# Nanobody mutants against low molecular weight phosphotyrosine protein phosphatase

The target is low molecular weight phosphotyrosine protein phosphatase: MTEAGSKSVLFVCKGNICRSPIAEAVFRKLVTDENVSDNWAIDSSAVSDWNVGRPPDPRAVSCLRNHGISTAHTARQIIREDFATFDYILCMSWAGPQTQELSAA

The starting nanobody, numbered sequentially rather than by an antibody scheme: EVQLVESGGGLVQPGRSLTLSCAASGFSVDVNAMGWYRQAPGKQRELVAAIISSPTYYIDSVRGRFTISRDNAKNSIYLQMNSLRPEDTALYYCARIIIKSRRGSIADYWGQGTQVTVSS

The predicted pose of the binder on its target:
């Protein structure tokens, strides 16, 4: 049995102001609704350092609020210690806009 | 379409070095978790090394000998393999990782693999 909980999860996206804070908040609500929140340590982080120190994007906050979910997070970049701290690191990545940006559309 | 193309495998003597390359297309490596896996004859495929942003991960048997790196300009990742041993003989795969756990991982895209054989 661990100190804060039995399991830990880190959600990772590019900037940590939209997708990963949303995933973090939704997951926290789910485990709270199931009465297992004490078993989980939950956080989110960014690949880039662009938004470090910023709160979630207002659109993400509004989206969560429309579903009755609050969020409080400050963007941070993933660090080496996260590999040791978190049981699960979930990467919210996809085929990037690189191909769209290069198409000169 | 997403593609991962590995290269750089070959036959080398124990103690030597080899560099594997993986060129990605259809997505950007700089904003994705990437890894190298290997599958030795008769064994299951295992994660060897991973990179997310700057932080890296290695299994114990290769830590200190292997180095994963990324070149965003070439949209590629690399595996520098030093002090190679016969037990490093395997088919090496490049992959995009969507879930990393302490005991395992899930990847959604894979390359065809490049063979590394370490033999006298």
């Amino acid at each position: 049995m661990t100190e804060a909980g039995s399991k830990s999860v880190l959600f990772v996206c590019k900037g940590n102001i939209c997708r990963s804070p949303i995933a973090e908040a939704v997951f926290r609500k789910l485990v709270t609704d199931e009465n297992v929140s004490d078993n989980w340590a939950i956080d989110s982080s960014a690949v880039s350092d662009w938004n470090v120190g910023r709160p979630p994007d207002p659109r993400a906050v509004s989206c969560l609020r429309n579903h009755g979910i609050s969020t409080a997070h400050t963007a941070r970049q993933i660090i080496r210690e996260d590999f040791a701290t978190f049981d699960y690191i979930l990467c919210m990545s996809w085929a990037g806009p690189q191909t769209q940006e290069l198409s000169a559309a | 379409e997403v593609q991962l193309v590995e290269s750089g495998g070959g036959l080398v003597q124990p103690g030597r070095s080899l560099t594997l390359s993986c060129a990605a297309s259809g997505f950007s490596v700089d904003v994705n978790a990437m890894g190298w896996y290997r599958q030795a004859p008769g064994k299951q495929r295992e994660l060897v090394a991973a990179i997310i942003s700057s932080p890296t991960y290695y299994i114990d048997s290769v830590r200190g000998r292997f180095t994963i790196s990324r070149d965003n300009a070439k949209n590629s990742i690399y595996l520098q393999m030093n002090s190679l041993r016969p037990e490093d003989t395997a088919l090496y795969y490049c992959a995009r990782i969507i879930i990393k756990s302490r005991r395992g991982s899930i990847a959604d895209y894979w390359g065809q693999g490049t063979q590394v054989t370490v033999s006298s």

All structures and outcomes here are computed predictions, and none has been confirmed by experiment.

## Mutant 1

The binder's CDR2 gets valine in place of Ile52 and methionine in place of Ser53. Ile52 rests against target Ile78 and Phe83, while Ser53 touches target Val47 and hydrogen-bonds to its backbone and to Gln77. If only improvements are worth keeping, does this pair qualify?

It doesn't: predicted binding falls steeply, and the starting design stays. No reliable pose emerges. Lost packing or lost hydrogen bonds could each be responsible.

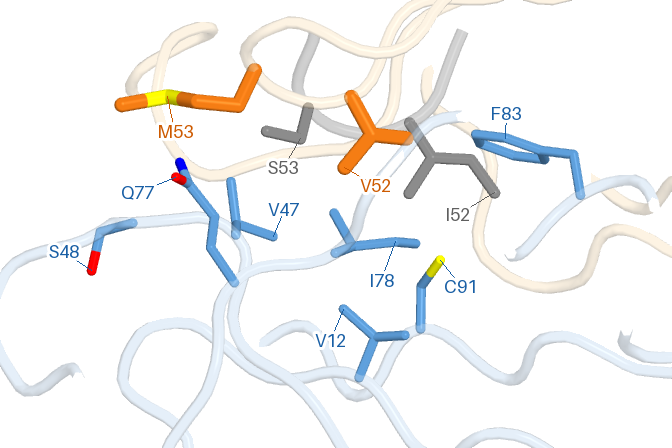
Valine in place of Ile52 and methionine in place of Ser53 near target Val47, Gln77, Ile78 and Phe83, with old side chains gray, new ones orange and target residues blue. Here and below, any dashes link polar atoms that lie close in one sampled model; a bond that most other predictions lack is treated as absent in the text.

## Mutant 2

Isoleucine in place of Ser53 changes just the binder residue that hydrogen-bonds to target Val47 and Gln77. Is that a gain, a loss or a wash?

It is a large predicted loss, and the binder's placement becomes uncertain. Isoleucine is bulkier and has no hydroxyl, which suggests that this spot suits a small, polar side chain.

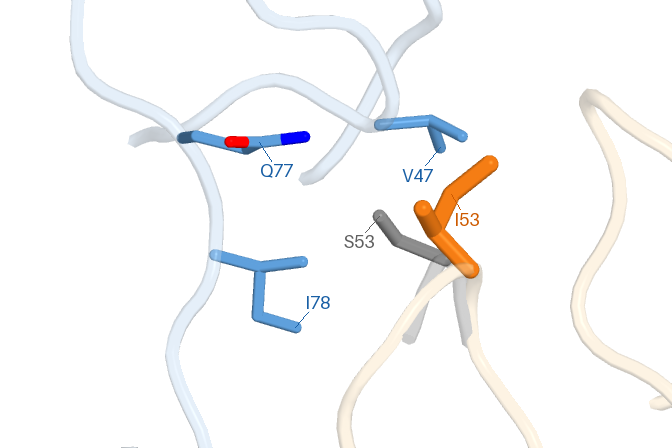
Isoleucine in place of Ser53, overlaid on the earlier pose beside target Val47, Gln77 and Ile78.

## Mutant 3

The binder takes valine in place of Ser53 and aspartate in place of Pro55. The serine bonds to target Val47 and Gln77, and the proline lies against target Ile78, Ile79, Arg80 and Phe83. Does predicted binding go up, go down or stay flat?

It goes down, with no dependable pose. Valine removes a hydroxyl and aspartate brings charge to a largely nonpolar patch, so either may contribute.

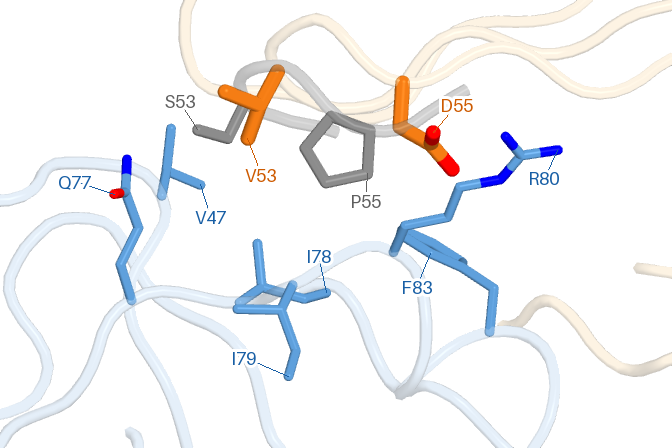
Valine in place of Ser53 and aspartate in place of Pro55, with target Val47, Gln77, Ile78, Arg80 and Phe83.

## Mutant 4

This mutant has glutamate in place of Ser28, a CDR1 residue with no lasting target contact, and arginine in place of Pro55, which covers target Ile78, Ile79, Arg80 and Phe83. Does it earn a place?

It doesn't: predicted binding drops, and the pose is unresolved. The new arginine may be repelled by target Arg80, though its effect cannot be separated from the glutamate's.

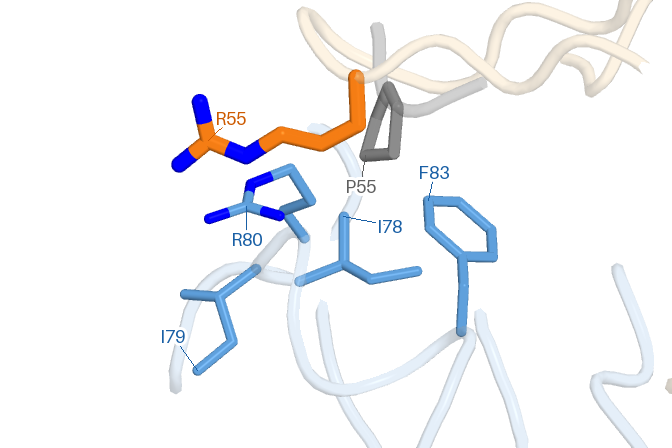
Arginine in place of Pro55, near target Ile78, Ile79, Arg80 and Phe83.

## Mutant 5

The binder gets aspartate in place of Val31 in CDR1 and arginine in place of Ser101 in CDR3. The valine touches target Lys14, and the serine touches target Tyr88. Should we expect a gain, a loss or neither?

The prediction is a gain, making this the best design so far, and both mutations carry forward. Asp31 keeps the contact with target Lys14 and adds a salt bridge, while Arg101 still meets Tyr88. The pose shifts, bringing binder Lys100 against target Phe83 and Ile89. Charge pairing is a plausible cause, but either mutation could supply the benefit.

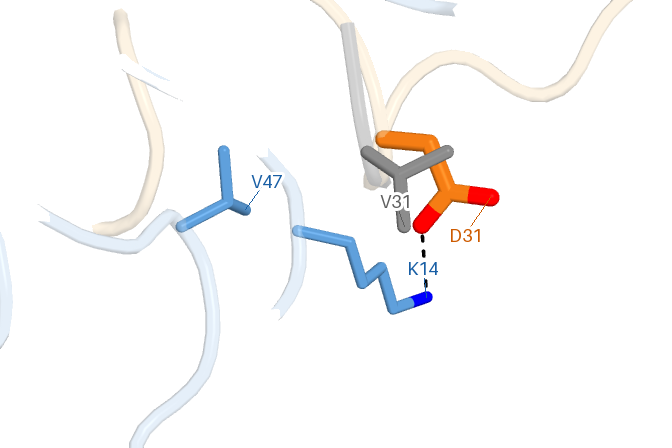
Aspartate in place of Val31, with target Lys14 and Val47.

## Mutant 6

CDR3 now takes phenylalanine in place of Ile98 and valine in place of Ile99. Ile98 shares a backbone hydrogen bond with target Cys91, and Ile99 leans on target Leu90. Which way, if any, does predicted binding move?

It moves down. Phe98 keeps the backbone bond and Val99 still reaches target Leu90, so the contacts do not explain the decline.

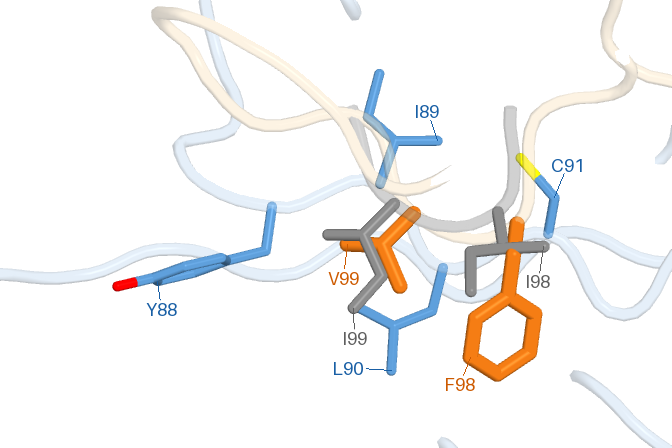
Phenylalanine in place of Ile98 and valine in place of Ile99, along target Tyr88, Ile89, Leu90 and Cys91.

## Mutant 7

Phenylalanine in place of Ile52 puts a ring where the binder meets target Ile78 and Phe83. Is it worth keeping?

No: predicted binding is far weaker, and no trustworthy pose forms. Both side chains are hydrophobic, so the likely problem is shape, with a rigid ring too large for the space isoleucine fills.

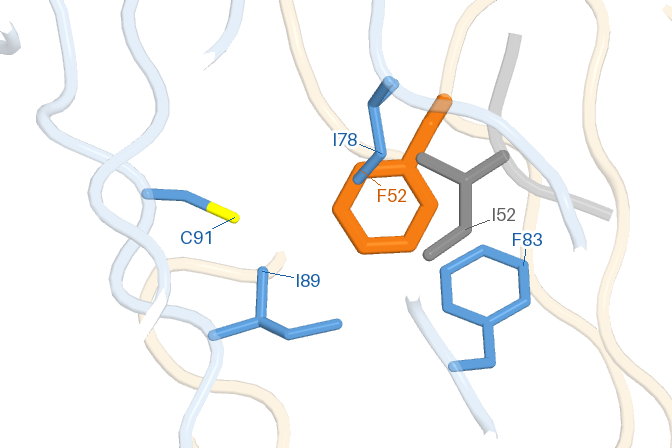
Phenylalanine in place of Ile52, among target Ile78, Phe83, Ile89 and Cys91.

## Mutant 8

The mutation is tyrosine in place of Arg102. This CDR3 arginine hydrogen-bonds to the target backbone at Ala84, Thr85 and Asp87, touches Phe86 and Asp87, and forms a salt bridge with Asp87. Does the binder gain, lose or break even?

It loses heavily in the prediction and has no settled pose. Tyrosine cannot supply the positive charge or the multiple hydrogen-bond donors that probably anchor this part of the loop.

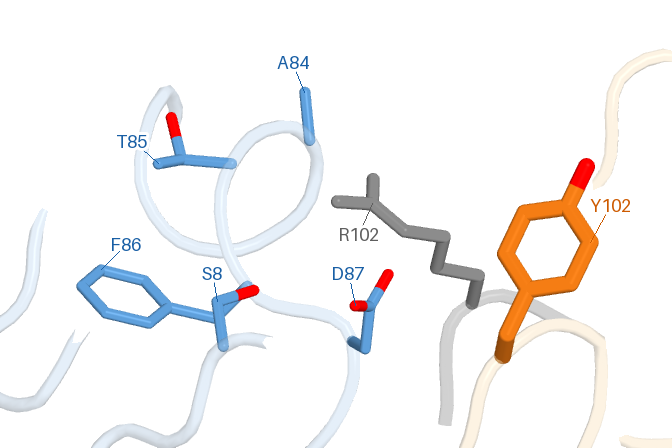
Tyrosine in place of Arg102, near target Ala84, Thr85, Phe86 and Asp87.

## Mutant 9

Phenylalanine in place of Pro55 alone changes the binder's contact with target Ile78, Ile79, Arg80 and Phe83. Is predicted binding up, down or flat?

It is sharply down, and the binder cannot be placed reliably. Nonpolar character seems insufficient here. Proline's compact ring and restricted backbone may hold CDR2 in a shape that fits.

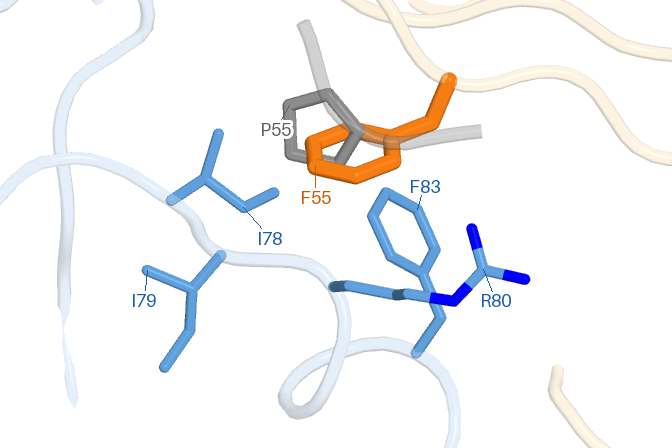
Phenylalanine in place of Pro55, beside target Ile78, Ile79, Arg80 and Phe83.

## Mutant 10

The binder has tyrosine in place of Thr56, which only grazes target Arg80 and Phe83, and valine in place of Ile99, which rests on target Leu90. Does this pair make the cut?

It doesn't, as predicted binding declines. Tyr56 settles against target Phe83, but Val99 leaves Leu90 and merely brushes Ile89. In the shifted pose, binder Ile52 reaches target Val47, while binder Ser53 loses its hydrogen bonds and Pro55 loses target Ile78. Those losses probably outweigh the new packing.

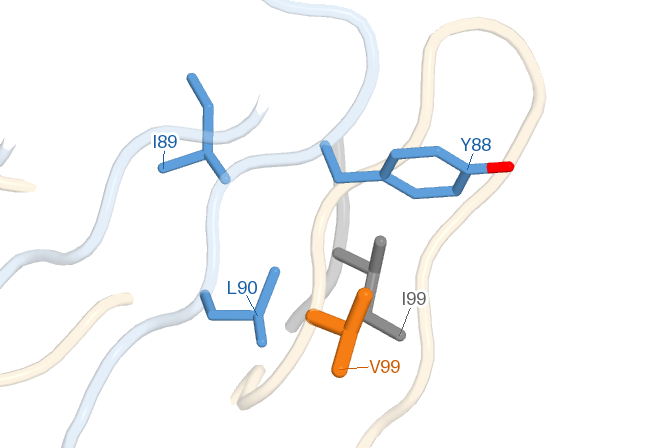
Valine in place of Ile99, with target Tyr88, Ile89 and Leu90.

## Mutant 11

Arginine in place of Lys100 keeps a positive charge in CDR3. The lysine lies against target Phe83 and Ile89 and shares a backbone hydrogen bond with Ile89. Gain, loss or wash?

A large loss is predicted, with no clear pose. Lysine probably uses its hydrocarbon stem on this nonpolar patch, where arginine's broad charged head may be harder to accommodate.

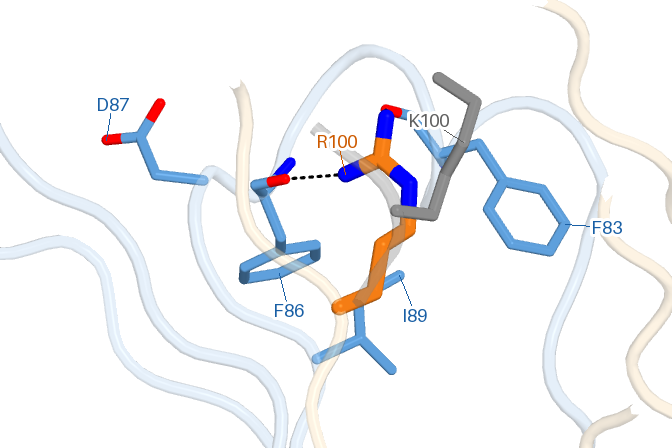
Arginine in place of Lys100, near target Phe83, Phe86, Asp87 and Ile89.

## Mutant 12

Serine in place of Asp31 changes the binder residue that touches target Lys14 and forms a salt bridge with it. Does predicted binding rise, fall or hold?

It falls a long way, and the pose becomes uncertain. Uncharged valine supports a pose in the starting design, so charge may not be everything. Serine perhaps offers neither aspartate's attraction nor valine's packing.

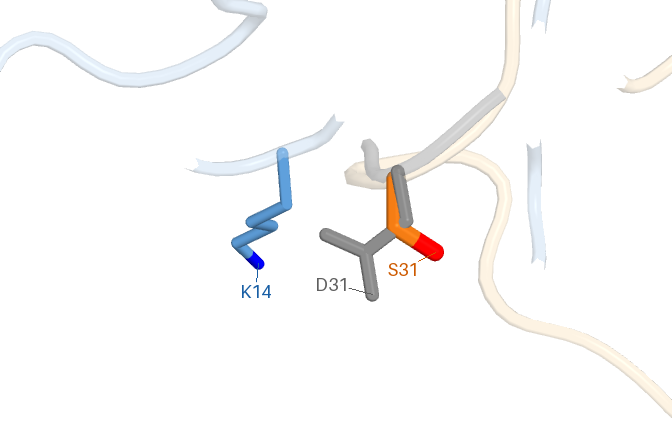
Serine in place of Asp31, overlaid on the earlier pose beside target Lys14.

## Mutant 13

Next is tyrosine in place of Arg96. This CDR3 arginine contacts target Trp94 in the starting design but has no consistent target partner in the best design so far. Would the mutation qualify as an improvement?

It wouldn't: predicted binding is much weaker, without a reliable pose. Target contacts do not explain this, though the arginine might support the shape of its own loop.

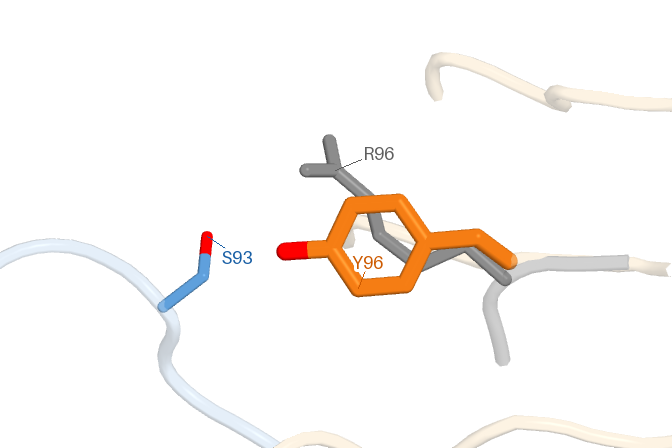
Tyrosine in place of Arg96, overlaid on the earlier pose near target Ser93.

## Mutant 14

The binder takes asparagine in place of Pro55 and threonine in place of Ile98. The proline sits on target Ile78, Ile79, Arg80 and Phe83, and the isoleucine pairs its backbone with target Cys91. Is the result a gain, a loss or no change?

It is a steep predicted loss, leaving no pose to trust. Both mutations add polarity and could disturb packing or loop shape, but their shares are unknown.

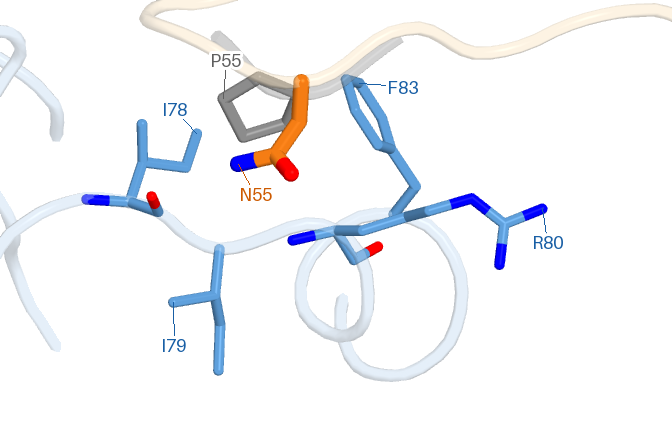
Asparagine in place of Pro55, overlaid on the earlier pose with target Ile78, Ile79, Arg80 and Phe83.

## Mutant 15

This mutant combines tyrosine in place of Asp31, the partner of target Lys14, with lysine in place of Pro55, which meets target Ile78, Ile79, Arg80 and Phe83. Up, down or flat?

Predicted binding is far down, and the binder's position is unclear. Tyrosine cannot keep the salt bridge, and lysine brings positive charge near target Arg80, so both are plausible causes.

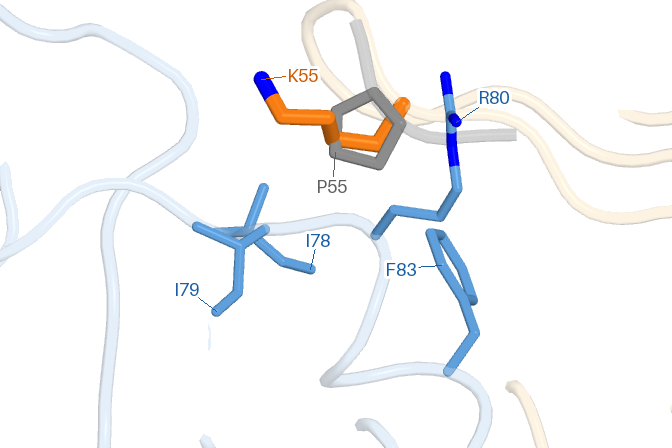
Lysine in place of Pro55, near target Ile78, Ile79, Arg80 and Phe83.

## Mutant 16

Phenylalanine in place of Lys100 removes a charge where CDR3 touches target Phe83 and Ile89 and bonds to the Ile89 backbone. Does it deserve to be kept?

It does: predicted binding rises greatly, and this becomes the best design so far. Phe100 retains the lysine's contacts. Nearby, binder Arg102 gains hydrogen bonds to the target backbone at Phe83 and Phe86, while giving up those at Thr85 and Asp87 and its packing against Asp87. An aromatic ring likely suits this hydrophobic patch, sparing the cost of burying a charge as lysine or arginine would.

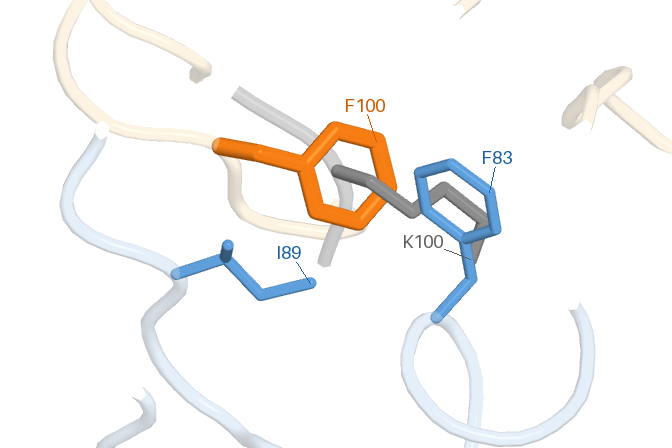
Phenylalanine in place of Lys100, with target Phe83 and Ile89.

## Mutant 17

With Phe100 carried forward, the binder gets tryptophan in place of Pro55 and valine in place of Tyr109. The proline touches target Ile78, Ile79, Arg80 and Phe83, whereas the CDR3 tyrosine has no regular target contact. Is this a gain, a loss or a draw?

The prediction is a loss. Trp55 keeps target Arg80 and Phe83 but misses both isoleucines. Binder Ala33, Ile52 and Tyr57 lose target Cys91, Ile78 and Phe83 respectively, although Ile52 gains target Val47 and Phe100 gains target Cys91. The bulky ring may unsettle CDR2, but Val109 could also matter.

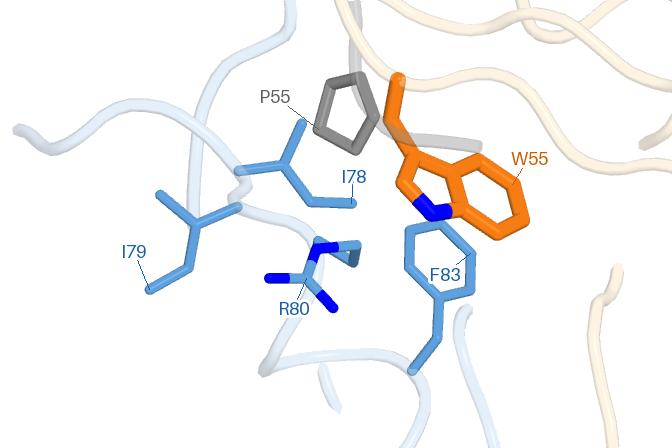
Tryptophan in place of Pro55, beside target Ile78, Ile79, Arg80 and Phe83.

## Mutant 18

CDR1 receives phenylalanine in place of Gly26, which has no stable target contact, and methionine in place of Ala33, which touches target Cys91. Does predicted binding climb, drop or stay level?

It climbs, and both mutations are kept. Met33 reaches target Phe83 as well as Cys91, binder Ile52 gains target Val47, and Phe26 still finds no lasting partner. Methionine's longer, flexible chain may fill hydrophobic space, though it is not tested alone.

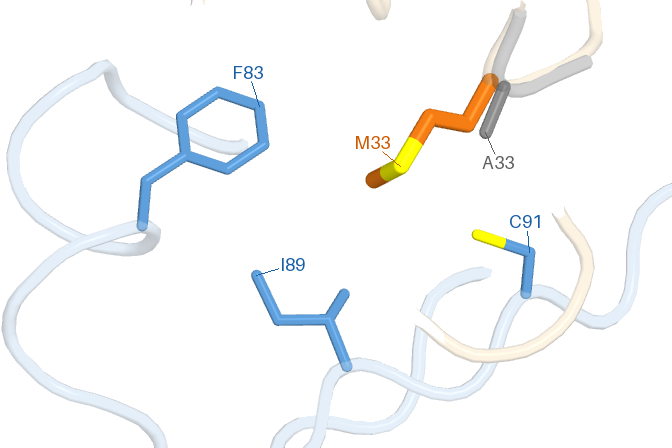
Methionine in place of Ala33, among target Phe83, Ile89 and Cys91.

## The resulting design

Mutant 18 is the best overall, with far better predicted binding than the start and a confidently modelled interface. Its new residues are Phe26, Asp31, Met33, Phe100 and Arg101.

Its sequence is: EVQLVESGGGLVQPGRSLTLSCAASFFSVDDNMMGWYRQAPGKQRELVAAIISSPTYYIDSVRGRFTISRDNAKNSIYLQMNSLRPEDTALYYCARIIIFRRRGSIADYWGQGTQVTVSS

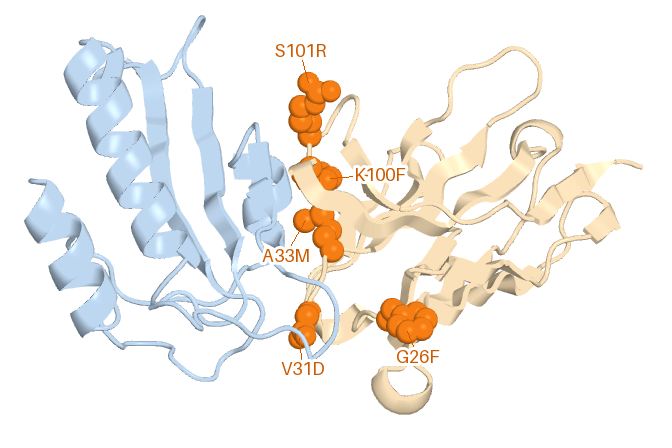
The whole final complex, with the target pale blue, the binder pale orange and side chains that differ from the start as orange spheres.

## What this target wants from a binder

The predictions favor well-fitted hydrophobic side chains around target Phe83 and Ile89. Phenylalanine at binder position 100 has the clearest support, and binder Met33, Ile52 and Tyr57 also gather around Phe83. In CDR2, they favor a small hydrogen-bonding serine at 53, facing target Val47 and Gln77, and a compact proline at 55, against target Ile78, Ile79 and Arg80.

In the modelled complex, binder positions 98 and 100 pair their backbones with target Cys91 and Ile89, while binder Ile99 and Arg101 rest on target Leu90 and Tyr88. The favored charges are complementary: binder Asp31 for target Lys14, and binder Arg102 for target Asp87 and the nearby backbone.

The predictions argue against positive charge at binder position 100, phenylalanine at 52, larger nonpolar residues at 53, serine at 31, and tyrosine at 96 or 102. Every mutant that replaces Pro55 is also predicted to bind less well. Added bulk appears to help only where there is room for it and the CDR2 contacts stay intact.